The target was a bacterial BP74 N-terminal domain-containing protein, possibly a single domain of a longer chain. Its binding site consisted mostly of loops, with a few strand residues alongside and a little helix. A 66-residue minibinder was modelled against it. All structures here were computed, and every effect on binding is a prediction drawn from them rather than a measurement.

Target sequence: MYFKFDCPPDPQTFIIQLSDPGSIDEARAMLAGLQPARHIMGQIIKQPAAYNPPWSYHLEPSTIQFFSAAIEVCDANIAAVEEHLDEACGAFLPGCTWCPWRSRLIEEVRHPVEETVRLYLPLISR

Starting binder: LNGFKPSKLLKDMIALMEKSFKRFFKEYPGLSDKEKERDMKIFINVMTNRIKAFLKQLEKEIKEQQ

This is the structural model for those sequences.
Amino acid sequence: MYFKFDCPPDPQTFIIQLSDPGSIDEARAMLAGLQPARHIMGQIIKQPAAYNPPWSYHLEPSTIQFFSAAIEVCDANIAAVEEHLDEACGAFLPGCTWCPWRSRLIEEVRHPVEETVRLYLPLISR
Amino acid sequence: LNGFKPSKLLKDMIALMEKSFKRFFKEYPGLSDKEKERDMKIFINVMTNRIKAFLKQLEKEIKEQQ
């Protein structure tokens, strides 16, 4: 299942994939207003995902968690991570952990994202 | 030890950690019991990683200034 977040007041959006049933239920409850909006965190993978244009990185789906308090040591906005991606997982965002505390889910993405992701892989069929 | 001058990078790392401790402990008491458990595990993990990175950089700079 795919979800979109933004980091107000920044206009950029970012798409994540959730596979854990508990995380999917929590995401849906937050979007429905049944639970407080929480922030998104996870480990950065320095490769584009077809479901997450235009970014050169994405979050490893199995590492995605929600959190409530502002945590500053792993905070950066979406564009800043893109601009400093070469430095990420070192002095910038050590351990590859990114915790944008202004982030919040805004939408569940119901488009056929799996077909889009596979379009990134198609040229090597052998 | 006398004459060691921390770089701007080290000073910025300290400032970031200090800001993070202050911010987290301002908000943490107001969380629900479930939120407290999850957020504290996360905070310990990310602060541990940040402290390790800081100590590694400090060791490097001490050696460079010997």

The binder laid two helices along the target segment from Gln65 to Cys74. Each round made one substitution in the running best, which at first was the starting design.

## Round 1: F43M

Binder Phe43, in the second helix, rested against target Ile71. The predicted binding call for F43M was a large loss, and the variant had no reliable placement on the target. Methionine is also hydrophobic, but its flexible chain may have been a poor stand-in for a broad, rigid ring.

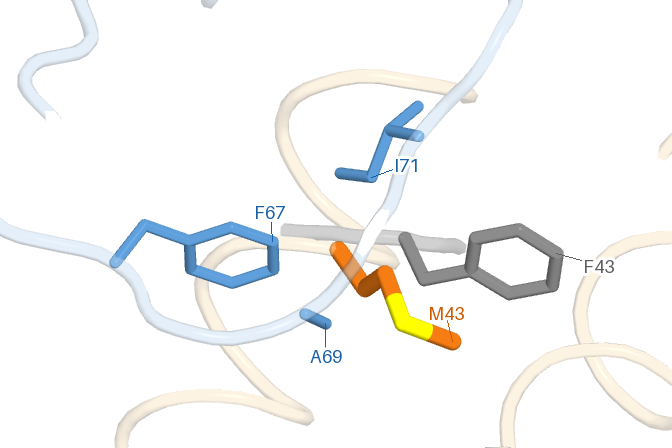
F43M beside target Phe67, Ala69 and Ile71, with the old side chain gray, the new one orange and the target's residues blue. The close-ups each come from a single predicted structure, whose polar contacts are dashed; a bond that most other predictions lack is treated as absent in the text.

## Round 2: E35N

Binder Glu35, in the second helix, formed a salt bridge with target Arg38 and a hydrogen bond with target Ser68. Relative to the running best, E35N was predicted to bind far worse. No dependable complex emerged. Asparagine is shorter and neutral, so the loss of reach and charge pairing was a likely cause.

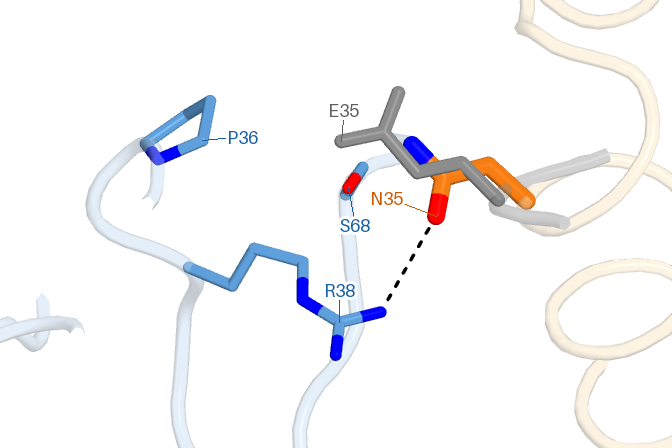
E35N with target Pro36, Arg38 and Ser68.

## Round 3: L16D

Binder Leu16, in the first helix, lay against target Glu72 and Val73. With L16D, the target was expected to find the binder a much looser partner. The binding geometry became uncertain. Aspartate probably gave up leucine's nonpolar fit while bringing a negative charge close to Glu72.

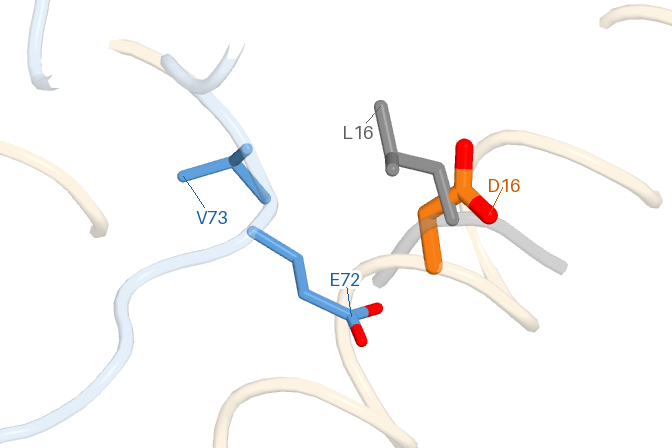
L16D with target Glu72 and Val73.

## Round 4: K19Y

Binder Lys19, a turn further along, also touched target Glu72. The binder carrying K19Y greatly underperformed the running best in predicted binding and could not be placed with confidence. A flexible, positive side chain presumably suited this acidic neighbour better than a neutral ring.

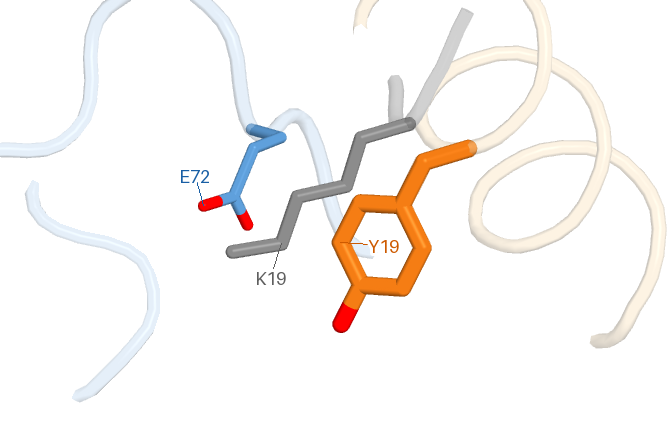
K19Y with target Glu72.

## Round 5: L31H

Binder Leu31, in the loop between the helices, contacted target Ser68. After L31H, the modelled interface was plausibly far less stable, with no well-defined arrangement of the two proteins. The flat, polar histidine may have fitted poorly at the turn, although the original contact alone did not explain so large an effect.

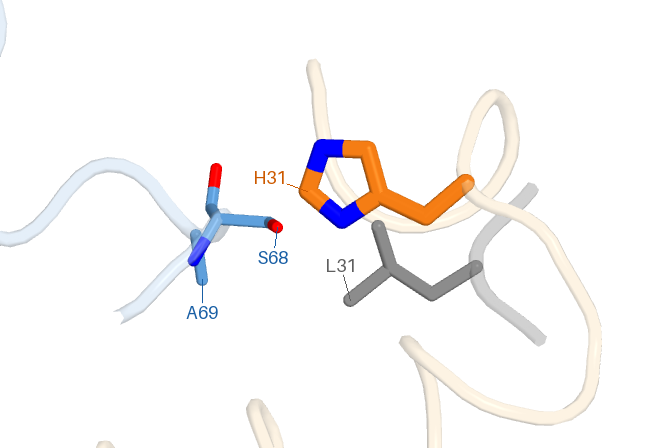
L31H with target Ser68 and Ala69.

## Round 6: L16Q

L16Q replaced the binder leucine that met target Glu72 and Val73 with a neutral amide. The computed verdict for binding was severe impairment, again without a trustworthy complex. Since glutamine carries no charge, repulsion could not account for both losses here, and the missing nonpolar shape was the likelier common cause.

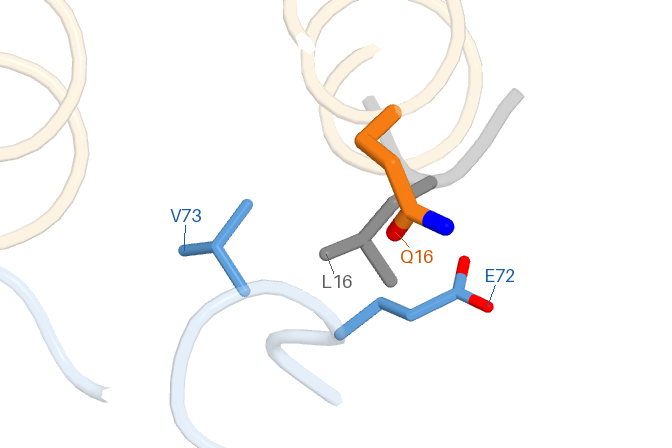
L16Q with target Glu72 and Val73.

## Round 7: V46K

Binder Val46, in the second helix, sat against target Val73 and Cys74. The predicted call for V46K was a large loss, and the variant's position on the target was unresolved. Lysine probably brought too much length, as well as a charge, to a close nonpolar contact.

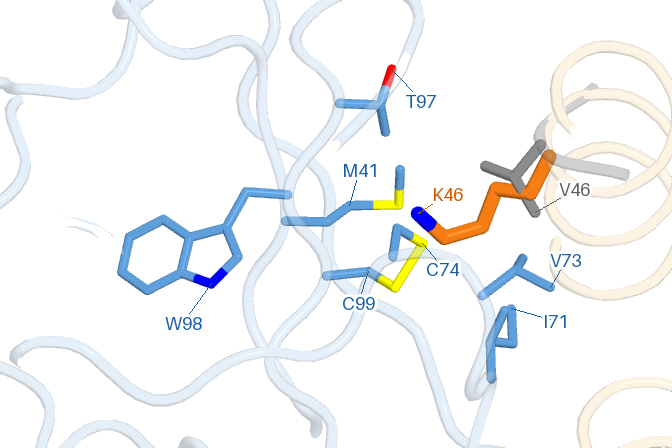
V46K laid onto the earlier design's pose, with target residues including Ile71, Val73, Cys74 and Thr97.

## Round 8: D39N

Binder Asp39, in the second helix, touched target Phe67 and Ser68 and hydrogen-bonded to the backbone of Ser68 and Ala69. Compared with the running best, D39N was predicted to bind far worse. No convincing binding mode remained. A carboxylate accepts hydrogen bonds through both oxygens, and turning one into a donor group may have spoiled the match to the target's backbone NH groups.

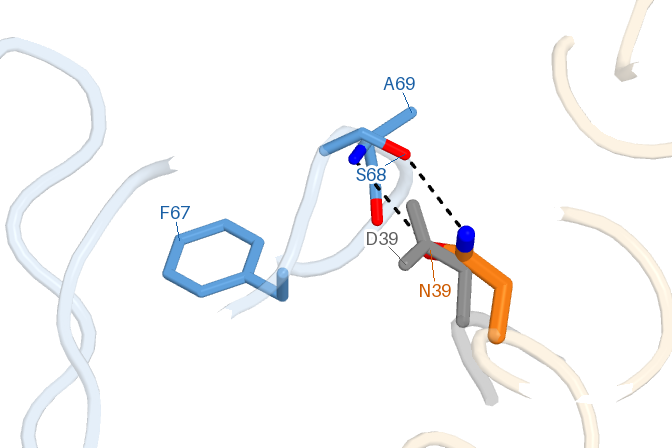
D39N with target Phe67, Ser68 and Ala69.

## Round 9: N49L

Binder Asn49, in the second helix, only grazed target Pro94, Gly95 and Thr97. With N49L, the target was expected to find the binder a tighter partner. Leu49 settled against Pro94 and Gly95, where a nonpolar side chain probably covered the proline ring and exposed glycine better than an amide had. This design became the running best, and Leu49 was carried forward.

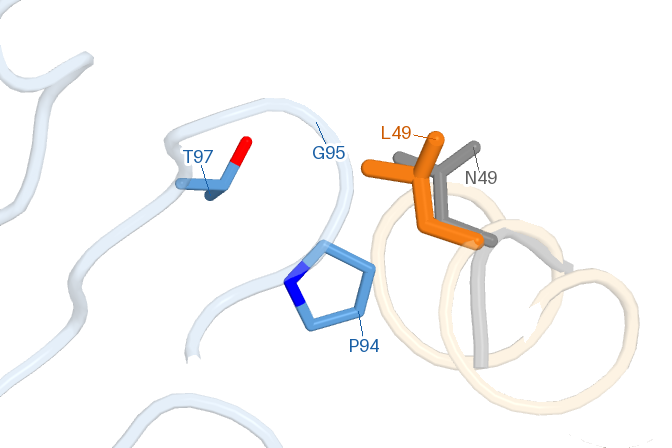
N49L with target Pro94, Gly95 and Thr97.

## Round 10: V46I

V46I added a methylene group to the binder valine beside target Val73 and Cys74. The binder carrying it fell far short of the running best in predicted binding and lacked a credible placement. Isoleucine retains valine's hydrophobicity and branching near the backbone, so the result suggested very little spare room.

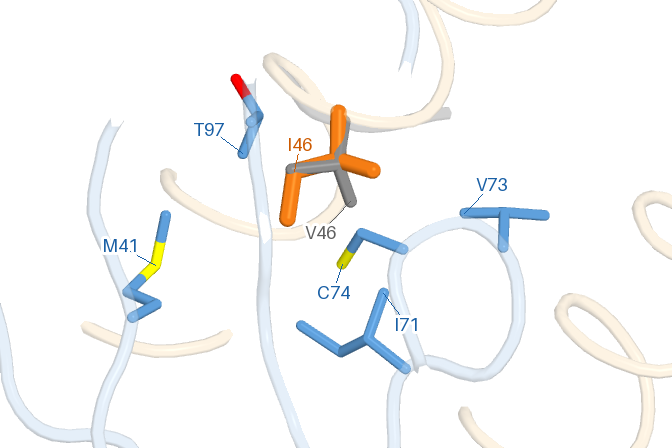
V46I with target residues including Ile71, Val73 and Cys74.

## Round 11: V46L

V46L tried leucine at the same contact between binder Val46 and target Val73 and Cys74. The modelled interface was plausibly much less stable, and its geometry was left in doubt. Leucine generally suits helices better than valine, but that apparently could not compensate for the added bulk.

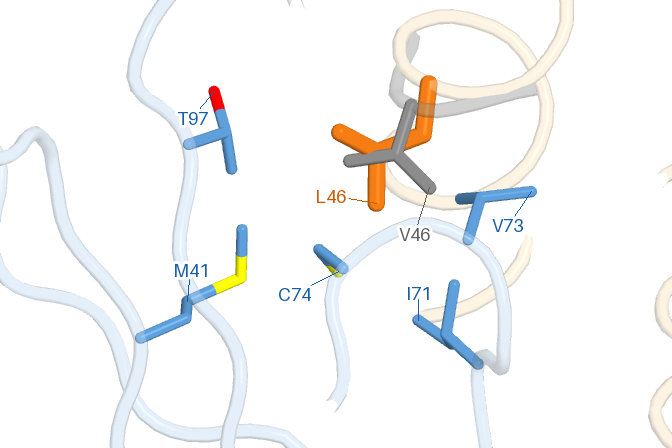
V46L with target residues including Val73, Cys74 and Thr97.

## Round 12: E27A

Binder Glu27, in the first helix, lay along target Ala69 and Ala70 and hydrogen-bonded to the Ala70 backbone. For E27A, the computed verdict on binding was severe impairment. Ala27 merely brushed Ala70, and binder Arg23 lost contact with that residue, although binder Asp39 gained contact with Ala69. Removing the carboxylate probably released an anchor on the target's main chain.

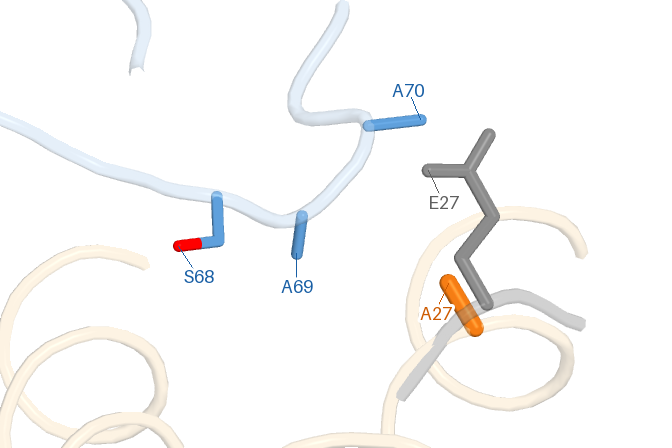
E27A with target Ser68, Ala69 and Ala70.

## Round 13: M47A

Binder Met47, in the second helix, leaned on target Val73. The predicted binding call for M47A was a loss. Ala47 scarcely reached the valine, suggesting that methionine's length had supplied useful nonpolar cover.

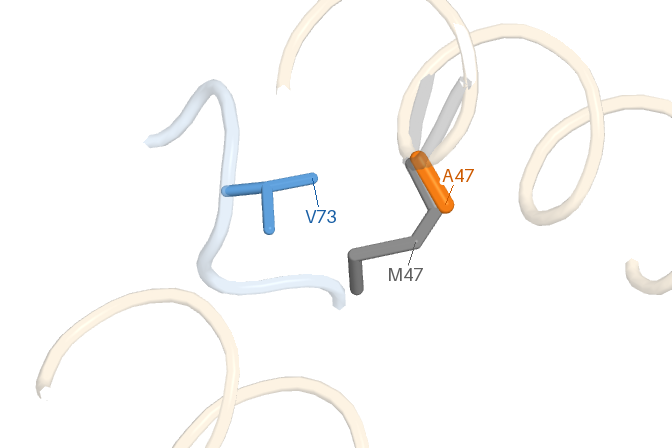
M47A with target Val73.

## Round 14: V46E

V46E put an acid in place of the binder valine that contacted target Val73 and Cys74. Relative to the running best, it was predicted to bind worse. Glu46 kept Cys74 and hydrogen-bonded to target Thr97, but left Val73. Binder Arg50 gained contact with Cys74, while binder Leu49 lost Pro94 and Gly95, and binder Lys19 lost a salt bridge it had been making to Glu72. The longer side chain seemingly disturbed its neighbours, with the new hydrogen bond perhaps limiting the damage.

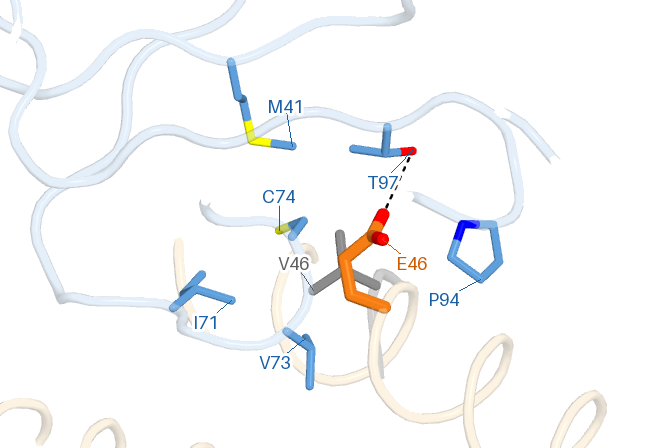
V46E with target residues including Val73, Cys74, Pro94 and Thr97.

## Round 15: V46M

V46M offered a flexible, nonpolar replacement for binder Val46 against target Val73 and Cys74. The target was expected to find this variant a far looser partner. Met46 touched Cys74 and Thr97 but not Val73, and binder Leu49 lost target Gly95. Every replacement tried here was larger than valine, making crowding the simplest shared explanation.

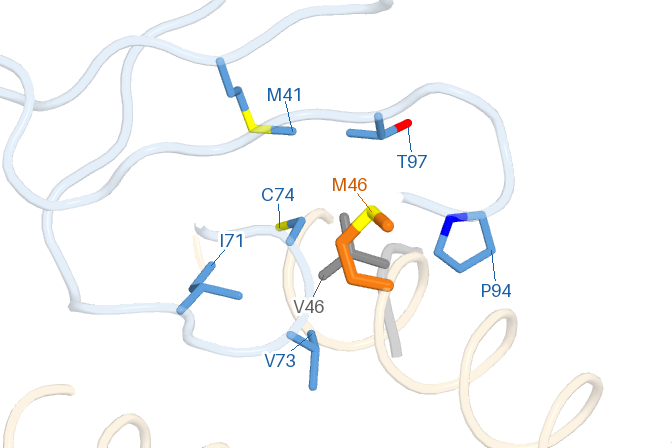
V46M with target residues including Val73, Cys74, Pro94 and Thr97.

## Round 16: R50Y

Binder Arg50, in the second helix, contacted target Val73 and Pro94 and hydrogen-bonded to the backbone of Val73 and Ala91. The binder carrying R50Y outperformed the running best in predicted binding. Tyr50 retained the contacts with Val73 and Pro94 without those hydrogen bonds. Elsewhere, binder Glu35 pressed closer to target Arg38 but lost its bond to Ser68, binder Phe24 left Ile71, and the salt bridge from binder Lys19 to Glu72 disappeared.

An aromatic face may have suited valine and proline well enough to offset these losses, though the contacts alone did not explain the gain. Tyr50 joined Leu49 in the running best.

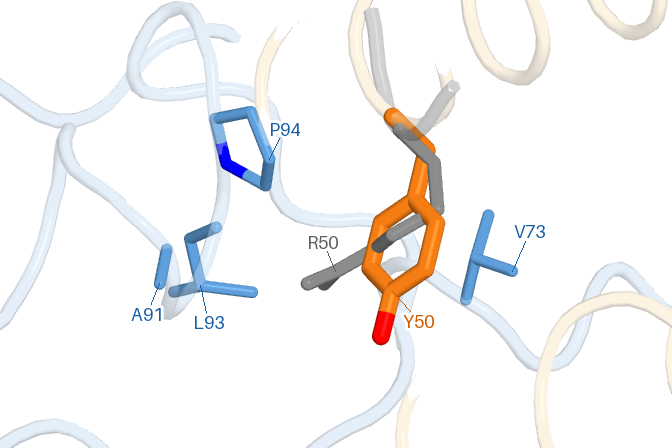
R50Y with target Val73, Ala91, Leu93 and Pro94.

## Round 17: F24S

Binder Phe24, in the first helix, now rested on target Ala69. After F24S, the modelled interface was plausibly far less stable. Ser24 made only a glancing contact with Ala70. Binder Arg23 lost Ala70 and Trp101, and binder Leu16 lost Glu72. Binder Tyr28 formed a hydrogen bond to the Ser68 backbone and the Lys19 salt bridge returned, but these did not compensate. The ring had probably helped seat the whole first helix.

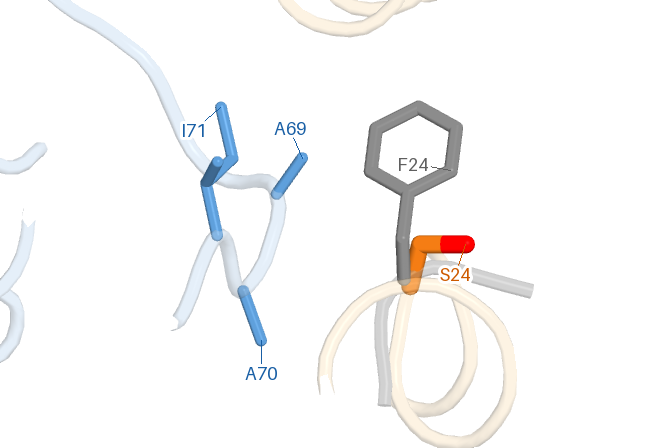
F24S with target Ala69, Ala70 and Ile71.

## Round 18: L16Y

L16Y placed an aromatic ring where binder Leu16 met target Glu72 and Val73. The computed verdict for binding was impairment. Tyr16 stayed only faintly in touch with either residue. Its partly nonpolar ring may explain why the penalty was milder than for aspartate or glutamine, but it apparently could not reproduce leucine's fit.

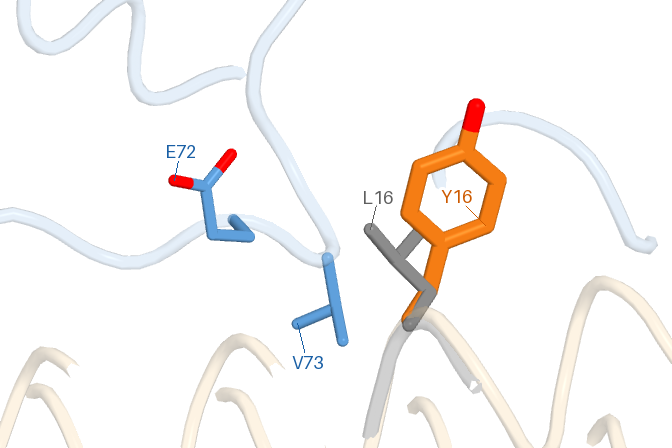
L16Y with target Glu72 and Val73.

## What the target favored

The best design overall carried N49L and R50Y. It was predicted to bind far better than the starting design, with a confidently modelled interface.

Final binder: LNGFKPSKLLKDMIALMEKSFKRFFKEYPGLSDKEKERDMKIFINVMTLYIKAFLKQLEKEIKEQQ

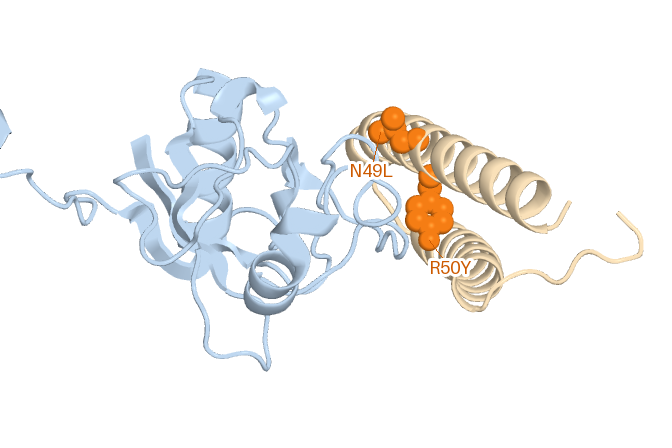
The final complex, with the target pale blue, the binder pale orange and the side chains that differ from the start as orange spheres.

The predictions favored acids along the target's Ser68 to Ala70 loop and beside it: binder Glu27 and Asp39 for backbone hydrogen bonds, and Glu35 for target Arg38. Near target Glu72 they favored binder Lys19. Binder Ser20, Arg23, Arg38 and Ile42 also made contacts, but were never varied.

The remaining preferences were for well-fitted, largely nonpolar surfaces. On the binder, these meant phenylalanine at 24 and 43 against target Ala69 and Ile71, leucine at 16 and methionine at 47 around Val73, leucine at 31 by Ser68, and a compact valine at 46 against Cys74. Both predicted gains came beside the target's Pro94 and Gly95 loop, from leucine at 49 and tyrosine at 50. The predictions argued against neutralizing the acids, trimming the large hydrophobic side chains, making position 16 polar, or enlarging Val46 even slightly.